# Edits to a minibinder against thymidylate synthase ThyX

The starting design was a 79-residue helical minibinder, modelled with its first helix lying across a helical face of thymidylate synthase ThyX.

Target sequence: MRFRILNKNPMYDYREACKITQGIDLEQLLQEYGLWSSPVKEVEFWIKQIVANHSTLRSIHFRLVDTRPKSVVMQLIRATKGHPQPEVQSSRPDWNDGKERSSDPYEDKLFMQDHTAESFIEMAKQRLCARTEERTRKAMQEMVFALRDSKEPFLRAVGLCCHPYCWWYGKCPEIKGCEGVSKLSDRVIDYFNLKK

Starting binder sequence: QEFSEDVLEAMLYIKIFLPPPPPSSSSIFGGEGEEDFRQIVDKFKDKNDVLEALKYVYENTKNENEKRSLKYYIKKLED

Structure prediction before any mutation:
């Protein structure tokens, strides 16, 4: 399993998008965060942007490459309704060294999908729920754990914001919800107040 | 008031991600809360940074459920 930011400089691209779409002078914001020598400060910045759901975040893309059972790949793709469009290893014999393809839904498939924070978090909202099929839920958990272990502050922030719907919104959309949930934006606010 | 980078990052994970204490089956990821806590601890080279972060949040939280969870995980980490 591999994640890679496709942007050469995600902060620069984000700033440029903000100047174009919102008229925001990100230079003042970056001066306020003049402690960018600290990876934690950058993670904090990206968490604020992700929770606010600024459309300018769509300027940043990252690639997932993984190998999972075909059934799991299909469930992950359905969570985003095929957007962004994935690339999946073919089962055609002429593209598979002449070997007969397996119809086994548990056959491993190499796949690639390019995401924004928004699209990946939306997939996670749907596939981290306890009611998700176990193989798919565990695959989603492993991807989220890998993001949280990333050396890239942007990817760590995405991983920290990956929650099922109930932990994102502070209530479950299902009739029988999980206990003890709290809204992600409230937890983020509490963190910033606490560190003061 | 002033935190090392590791303590500050531990506080961030705790506030965003800390599960409720057992016997709850609740987890952010639909699993067990102990697994989620172990993930937090395993990110840090020095477990004392996690412990310092837990204690600071414990002393400063007004949320009774969070306070109960923090008390449980502080004890677990000190053992």
């Amino acid at each position: 399993m591999r994640f890679r930011i496709l942007n050469k400089n995600p902060m620069y691209d984000y700033r440029e998008a903000c100047k174009i779409t919102q008229g925001i002078d990100l230079e003042q914001l970056l001066q306020e965060y003049g402690l960018w020598s600290s990876p934690v400060k950058e993670v904090e910045f990206w968490i604020k942007q992700i929770v606010a759901n600024h459309s300018t975040l769509r300027s940043i893309h990252f690639r997932l490459v993984d190998t999972r059972p075909k059934s799991v790949v299909m469930q992950l793709i359905r969570a985003t309704k095929g957007h962004p469009q994935p690339e999946v290893q073919s089962s055609r014999p002429d593209w598979n060294d002449g070997k007969e393809r397996s119809s086994d839904p548990y056959e491993d498939k190499l796949f690639m999908q390019d995401h924004t924070a928004e699209s990946f978090i939306e997939m996670a909202k749907q596939r981290l729920c306890a009611r998700t099929e176990e193989r798919t839920r565990k695959a989603m958990q492993e991807m989220v754990f890998a993001l949280r272990d990333s050396k890239e502050p942007f990817l760590r922030a995405v991983g920290l914001c990956c929650h099922p719907y109930c932990w994102w919104y502070g209530k479950c959309p299902e009739i029988k919800g999980c206990e003890g949930v709290s809204k992600l934006s409230d937890r983020v606010i509490d963190y910033f107040n606490l560190k003061k | 008031q002033e935190f090392s980078e590791d303590v500050l990052e531990a506080m961030l994970y705790i506030k965003i991600f800390l599960p409720p204490p057992p016997p709850s089956s609740s987890s952010i990821f639909g699993g067990e809360g102990e697994e989620d806590f172990r993930q937090i601890v395993d990110k840090f080279k020095d477990k004392n940074d996690v412990l310092e972060a837990l204690k600071y949040v414990y002393e400063n939280t007004k949320n009774e459920n969070e306070k109960r969870s923090l008390k449980y995980y502080i004890k677990k980490l000190e053992d």

On that helix, Leu12 and Ile16 rested against target Ile47 and Leu160, while Glu9 and Lys15 formed salt bridges with target Arg156 and Asp190. The following loop and helix 2 reached target Phe145, and helix 3 met target Leu194.

Every structure and binding outcome here came from computation, not from experiment. Each design was compared with the parent sequence, meaning the best one up to that point, and all edits were to the binder.

## 1. Phe3Trp, Glu5Ile and Tyr56Leu

Near the binder's N-terminus, Phe3 touched target Lys195 and Glu5 hydrogen-bonded to target Ser38. Tyr56, in helix 3, bonded to the backbone of target Leu194. The design was strongly disfavored by the calculation, and no reliable pose emerged. Isoleucine and leucine side chains cannot form hydrogen bonds, which may have loosened both attachments.

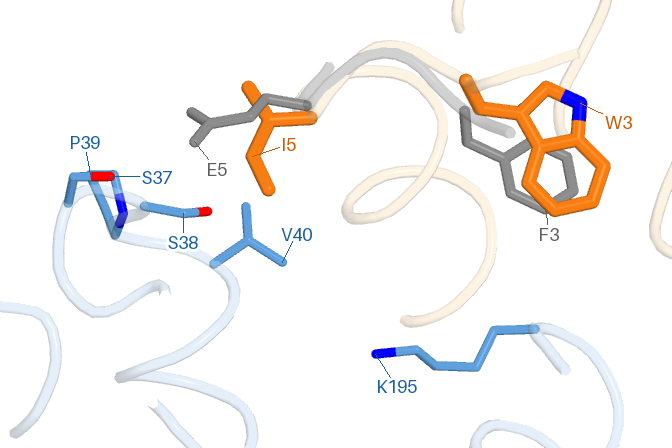
Glu5Ile and Phe3Trp overlaid on the parent pose near target Ser38 and Lys195, with old side chains gray, new ones orange and target residues blue. In every panel, a dashed line is a polar contact in that particular model; the text goes by what most predictions agree on, which may be fewer bonds.

## 2. Glu9Arg and Lys15Ser

Both edits replaced helix 1 salt-bridge partners, those of target Arg156 and Asp190. Predicted affinity fell sharply, and the binder's placement became uncertain. Arg9 would put a positive charge beside target Arg156, a plausible source of repulsion, although its effect could not be separated from that of Ser15.

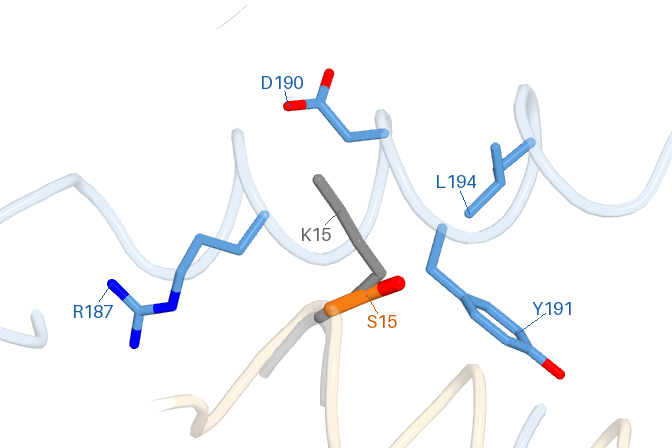
Lys15Ser overlaid on the parent pose beside target Asp190, Tyr191 and Leu194.

## 3. Leu12Tyr and Ile28Ser

Leu12 sat among target Ile47, Leu160 and Tyr191, and the loop residue Ile28 lay against target His163, Pro164 and Trp167. This was a much poorer predicted binder, with no dependable bound structure. Tyrosine may have fitted the leucine site badly, while serine removed hydrophobic surface from the loop.

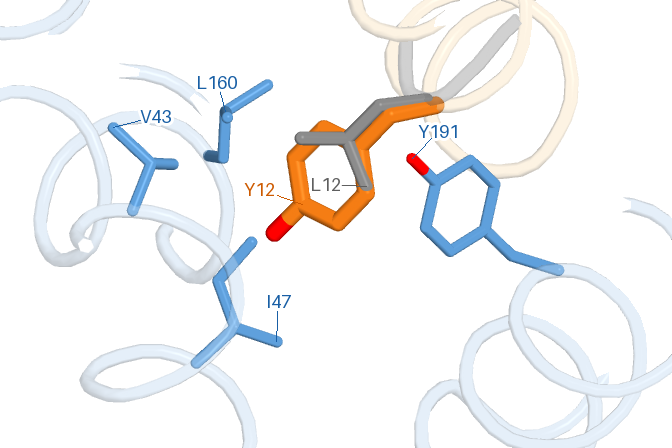
Leu12Tyr overlaid on the parent pose among target Ile47, Leu160 and Tyr191.

## 4. Ile16Tyr and Ser27Val

Ile16 nestled against target Ile47, Leu160 and Val188, whereas Ser27, in the loop, had no lasting contact. Predicted binding was reduced, and the complex could not be modelled with confidence. A long, polar-tipped ring probably suited this aliphatic patch less well than compact isoleucine.

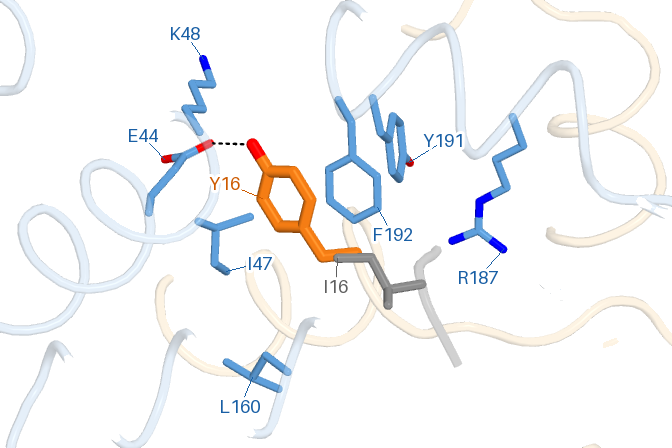
Ile16Tyr near target Ile47, Leu160 and Tyr191.

## 5. Phe17Asp, Asp36Asn and Gln39His

Phe17, in helix 1, leaned on target Arg148. In helix 2, Asp36 had no steady partner and Gln39 touched target Phe145. The calculation strongly favored this design, which became the parent sequence.

Asp17 formed a salt bridge with target Arg148 and touched His163. Asn36 hydrogen-bonded to target Gln141 and His39 to target Asp149, and both lay against Phe145. Elsewhere, binder Glu66 gained a bond to target Ser182, while Ile28 and Phe29 lost some loop contacts. Complementing the target's charged and polar groups probably drove the gain, but no edit could be credited alone.

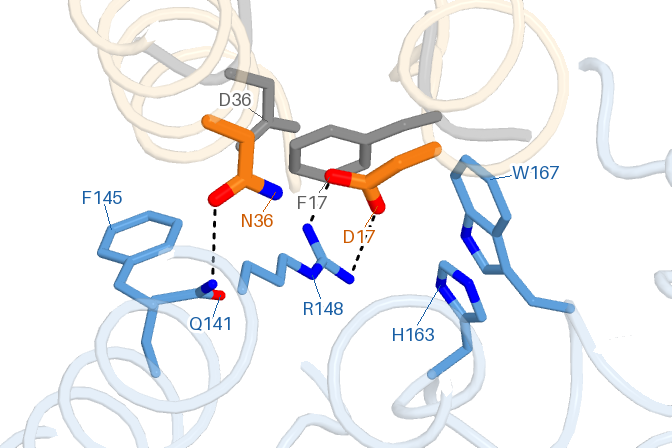
Phe17Asp and Asp36Asn with target Gln141, Phe145 and Arg148.

## 6. Leu12Met, Ile16His and Arg68Lys

Leu12 and Ile16 shared the hydrophobic patch around target Ile47 and Leu160, while Arg68, in helix 4, made no stable contact. The design was expected to be a far weaker binder. Met12 left target Ile47 and Tyr191 for Val40, Val43 and Glu44. His16 reached target Tyr191 but lost Val188, and Lys68 remained unengaged. Rearranged packing and a polar ring in a nonpolar site were likely costs.

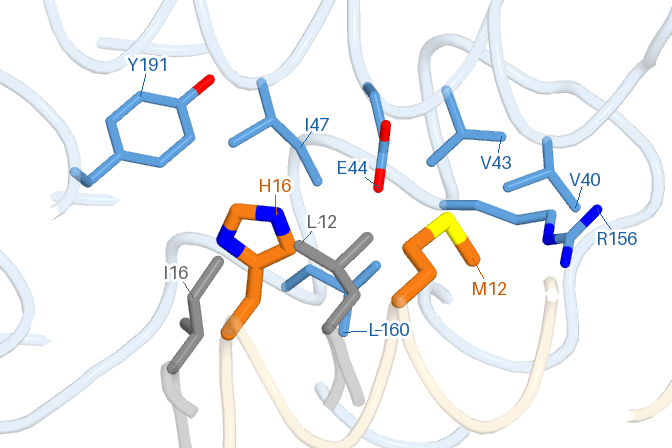
Ile16His and Leu12Met among target Val43, Ile47, Leu160 and Tyr191.

## 7. Tyr13Lys, His39Phe and Lys43Pro

Tyr13, in helix 1, touched target Leu160 and, like Lys43 in helix 2, hydrogen-bonded to the backbone of target Arg148. His39 bonded to target Asp149. Predicted binding was greatly reduced, leaving no trustworthy pose. Phenylalanine could not keep the Asp149 bond, lysine brought positive charge toward Arg148, and proline may have disrupted helix 2.

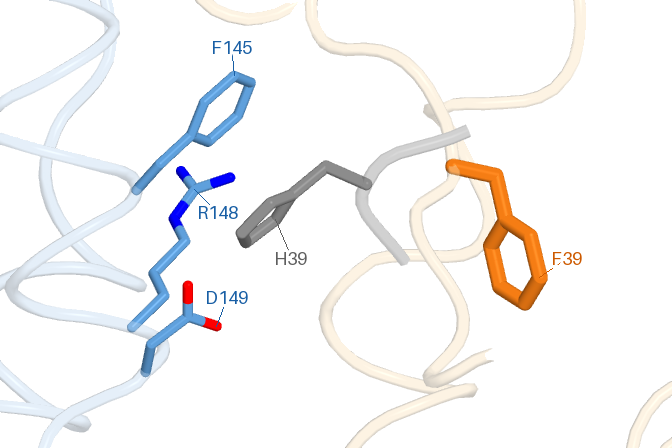
His39Phe overlaid on the parent pose beside target Phe145, Arg148 and Asp149.

## 8. Phe3Ile, Asn60Gln and Glu66Lys

Phe3 touched target Lys195, and Asn60, in helix 3, touched target Leu194. Glu66, in helix 4, bonded to target Ser182 but lay near the like-charged Asp190. Predicted affinity fell. The binder shifted, Ile3 and Gln60 had no steady partners, and Lys66 only grazed target Arg187. Any relief of repulsion seemed outweighed by lost contacts, including those of binder Met11 with target Leu194 and Lys195.

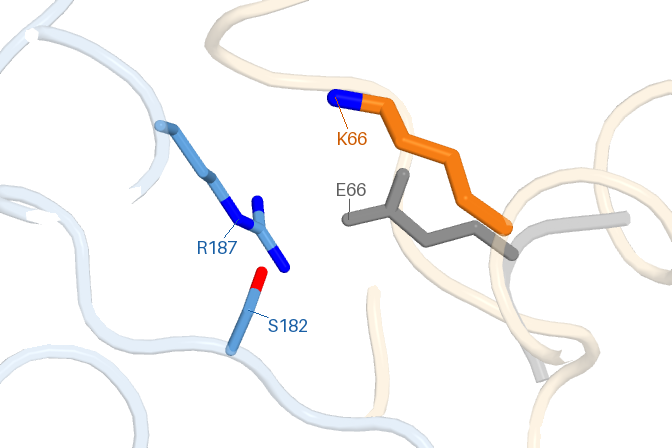
Glu66Lys near target Ser182 and Arg187.

## 9. Phe3Gln and Lys15Glu

Phe3 rested on target Lys195, while Lys15 paired with target Asp190 and ran alongside Tyr191 and Leu194. The result was a markedly poorer predicted binder. In a displaced pose, Gln3 was unengaged and Glu15 merely brushed target Arg187 and Val188. Repulsion between Glu15 and target Asp190 may have pushed helix 1 out of place.

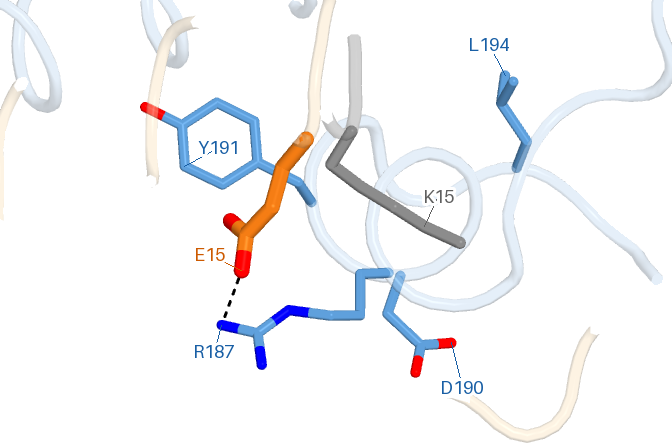
Lys15Glu beside target Arg187, Asp190, Tyr191 and Leu194.

## 10. Leu12Phe and Glu66Asp

Leu12 lay against target Ile47, Leu160 and Tyr191, and Glu66 bonded to target Ser182. The calculation disfavored the pair. Phe12 kept those neighbours and added target Val43 and Glu44, while Asp66 bonded to both the side chain and backbone of Ser182. These contacts did not explain the decline. The larger ring may have nudged helix 1, since binder Glu5 and Met11 lost target Ser38 and Lys195, respectively.

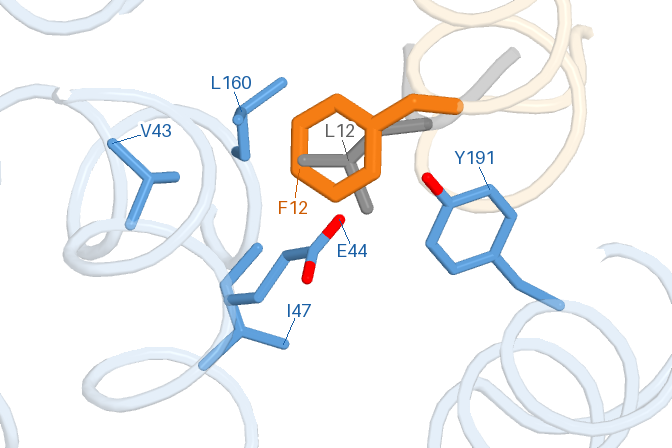
Leu12Phe among target Val43, Glu44, Ile47, Leu160 and Tyr191.

## 11. Asp17Trp and Asn60Glu

Asp17 held the salt bridge to target Arg148, and Asn60 touched target Leu194. A weaker binder was predicted. Glu60 kept its contact, but Trp17 lost Arg148 and only skimmed target His163 and Trp167. Together with design 5, this suggested that position 17 was better served by a carboxylate than by an aromatic ring.

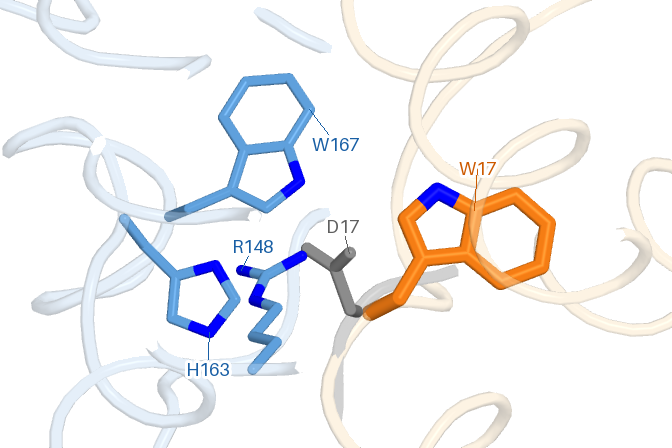
Asp17Trp near target Arg148, His163 and Trp167.

## 12. Leu12Val, Ile16Trp and Asn36Ile

Leu12 and Ile16 covered target Ile47 and Leu160, and Asn36 hydrogen-bonded to target Gln141. Predicted affinity dropped steeply. Val12 touched only target Glu44, Trp16 spread to target Val51 and Trp167, and Ile36 kept target Phe145 without the Gln141 bond. The pose moved, suggesting that shrinking one central side chain while enlarging the other had reseated the helix unfavorably.

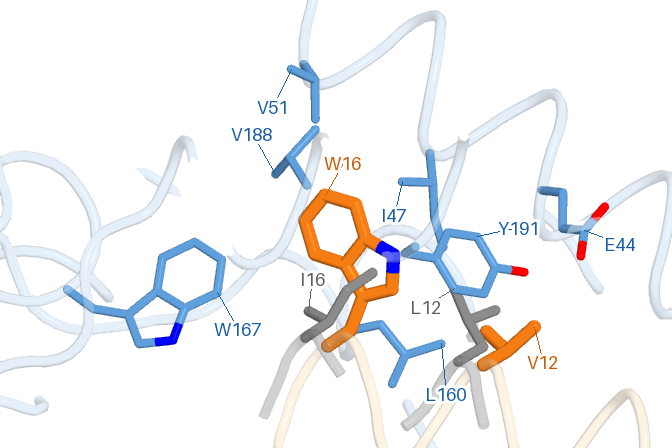
Ile16Trp and Leu12Val with target Glu44, Ile47, Val51, Leu160 and Trp167.

## 13. Lys15Ala and Phe29Val

Lys15 formed the salt bridge with target Asp190, and in this parent the loop residue Phe29 touched target Pro164, Trp167 and Cys178. Predicted binding was essentially unchanged, and the parent sequence was kept. Ala15 retained target Tyr191, and Val29 retained Trp167 and Cys178. The salt bridge therefore looked dispensable, pointing toward Glu9Arg in design 2 and toward added negative charge, rather than the missing lysine, in design 9.

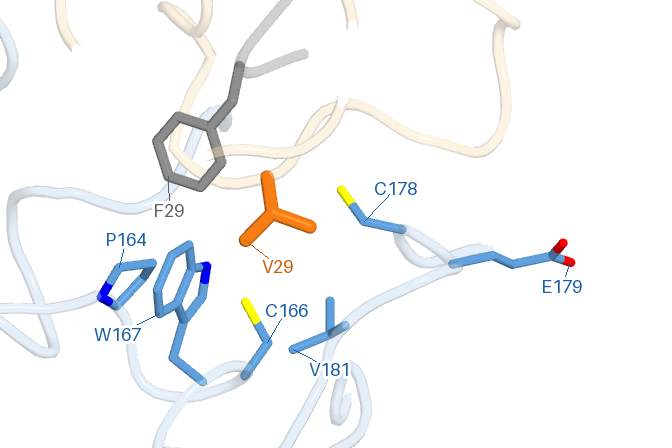
Phe29Val near target Pro164, Trp167 and Cys178, with the parent binder overlaid on the new pose.

## 14. Glu9Trp and Met11Asp

Glu9 paired with target Arg156 and touched Val40, while Met11 lay across target Tyr191, Leu194 and Lys195. The design was heavily disfavored by the calculation, and its binding mode was unresolved. Losing the salt bridge and putting a charge against hydrophobic side chains could each have contributed.

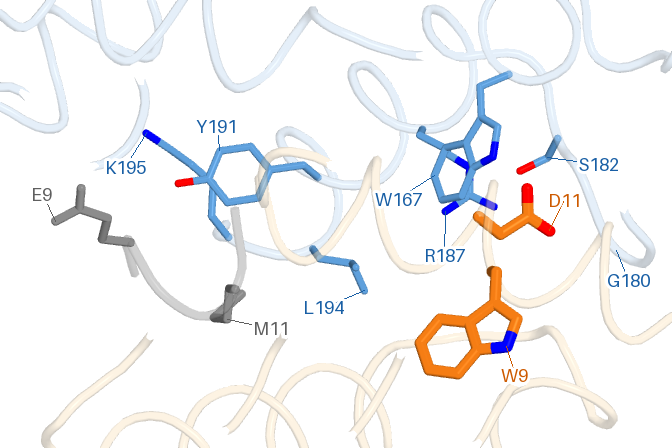
Glu9Trp and Met11Asp overlaid on the parent pose, with target Trp167, Tyr191, Leu194 and Lys195 drawn.

## 15. Glu5Trp, Ser25Pro and Ser26Phe

Glu5 bonded to target Ser38 and touched Val40. In the loop, Ser25 had no steady partner and Ser26 just reached target Glu179. This was expected to be a much weaker binder, and no convincing pose was found. As in design 1, a hydrophobic residue had replaced Glu5, though a stiffer, bulkier loop might also have been responsible.

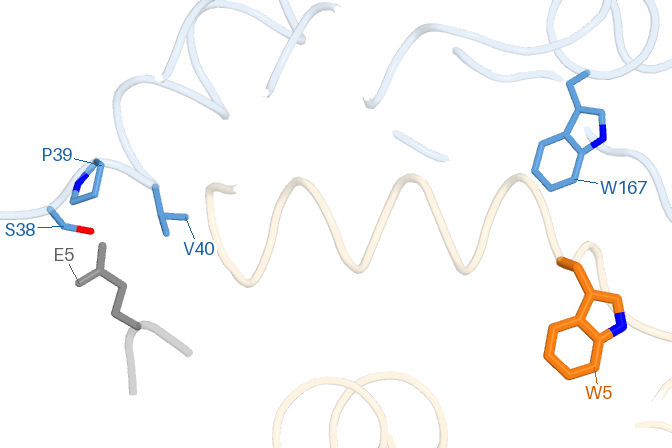
Glu5Trp overlaid on the parent pose near target Ser38, Pro39 and Val40.

## 16. Ile28Arg, Glu35Gly and His39Gln

Ile28 touched target Ala130. In helix 2, Glu35 and His39 lay against target Phe145, with His39 also bonded to Asp149. Predicted binding was substantially reduced. Arg28 made only glancing contact with target Ala130 and Glu174, Gly35 made none, and Gln39 kept Phe145 but lost Asp149. This was consistent with a useful role for His39, although glycine could also have destabilized the helix.

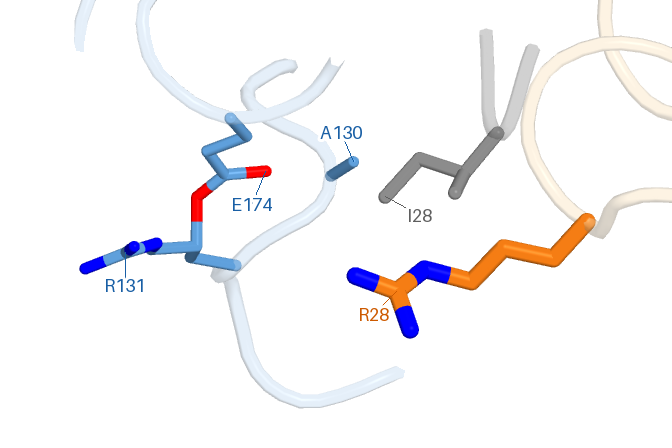
Ile28Arg near target Ala130, Arg131 and Glu174.

## 17. Lys43His and Glu64Pro

Lys43 bonded to the backbone of target Arg148 but sat close to the positive Arg156. Glu64, in helix 4, had no persistent contact. Predicted affinity rose, and this design became the parent sequence.

His43 hydrogen-bonded to target Asp149, and binder Glu35 gained a bond to target Gln141, although Glu66 lost target Ser182. A mostly neutral histidine probably eased the repulsion while still serving as a polar partner. Pro64 stayed off the target, but an effect on the binder's fold could not be excluded.

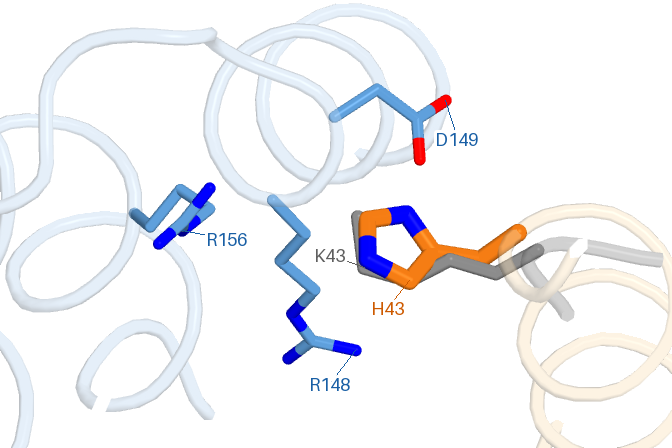
Lys43His beside target Arg148, Asp149 and Arg156.

## 18. Met11Gln, Pro19Val and Asp79Glu

Met11 contacted target Tyr191 and Leu194, and Pro19, just beyond helix 1, contacted target Trp167 and Arg187. The terminal Asp79 had no steady partner. The design was a poorer predicted binder. Gln11 only brushed Tyr191, Val19 only brushed Arg187, and Glu79 stayed free. Binder Leu8 also lost target Val40, Tyr191 and Lys195, suggesting looser hydrophobic packing along the helix.

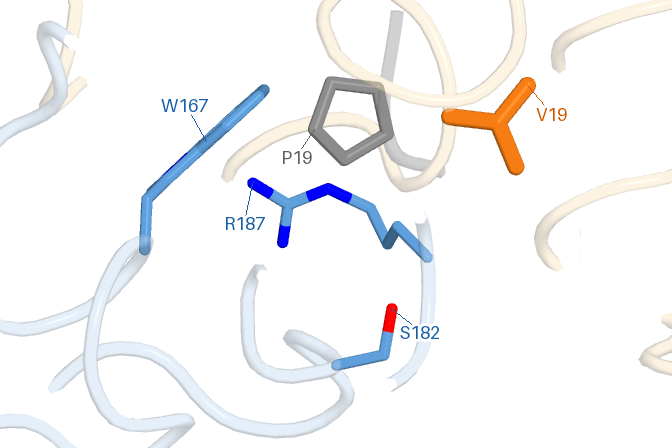
Pro19Val near target Trp167, Ser182 and Arg187.

## What the predictions favor for ThyX

Design 17 was the best overall, carrying Phe17Asp, Asp36Asn, Gln39His, Lys43His and Glu64Pro. It was a far better predicted binder than the starting design, with a confidently modelled interface.

Final binder sequence: QEFSEDVLEAMLYIKIDLPPPPPSSSSIFGGEGEENFRHIVDHFKDKNDVLEALKYVYENTKNPNEKRSLKYYIKKLED

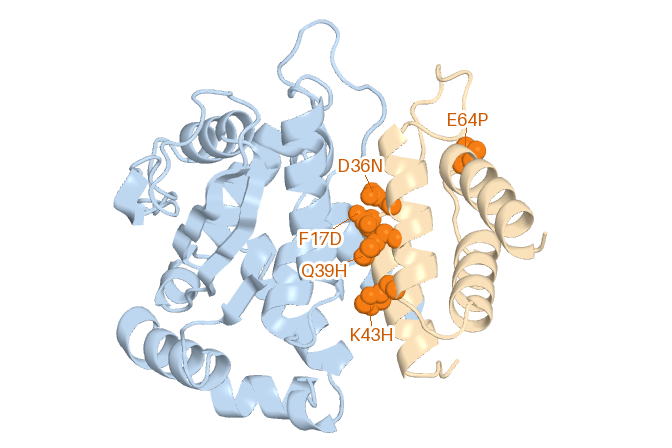
The whole final complex, with the target pale blue, the binder pale orange and side chains that differ from the start as orange spheres.

Because edits always came in groups, preferences at single positions remain inferences. The predictions favor an aliphatic face on helix 1, with Leu12 and Ile16 against target Ile47 and Leu160, and Leu8 and Met11 against target Tyr191. Every design that changed position 11, 12 or 16 had lower predicted affinity. Binder Tyr13 on target Leu160, Pro19 on target Trp167, and Tyr56, Val57 and Asn60 on target Leu194 complete the packing.

Around that core, the predictions favor matched polar groups: binder Glu9 and Asp17 opposite target Arg156 and Arg148, Glu5 at target Ser38, and Glu35 at target Lys138 and Gln141. Histidines at binder positions 39 and 43 suit target Asp149, with His39 also covering Phe145. Positions 15 and 29 appear tolerant of smaller nonpolar residues.

The calculations argue against positive charge near target Arg156, an acid at binder position 15 beside target Asp190, polar replacements for Met11, aromatic rings at positions 12, 16 and 17, and proline or glycine within helix 2.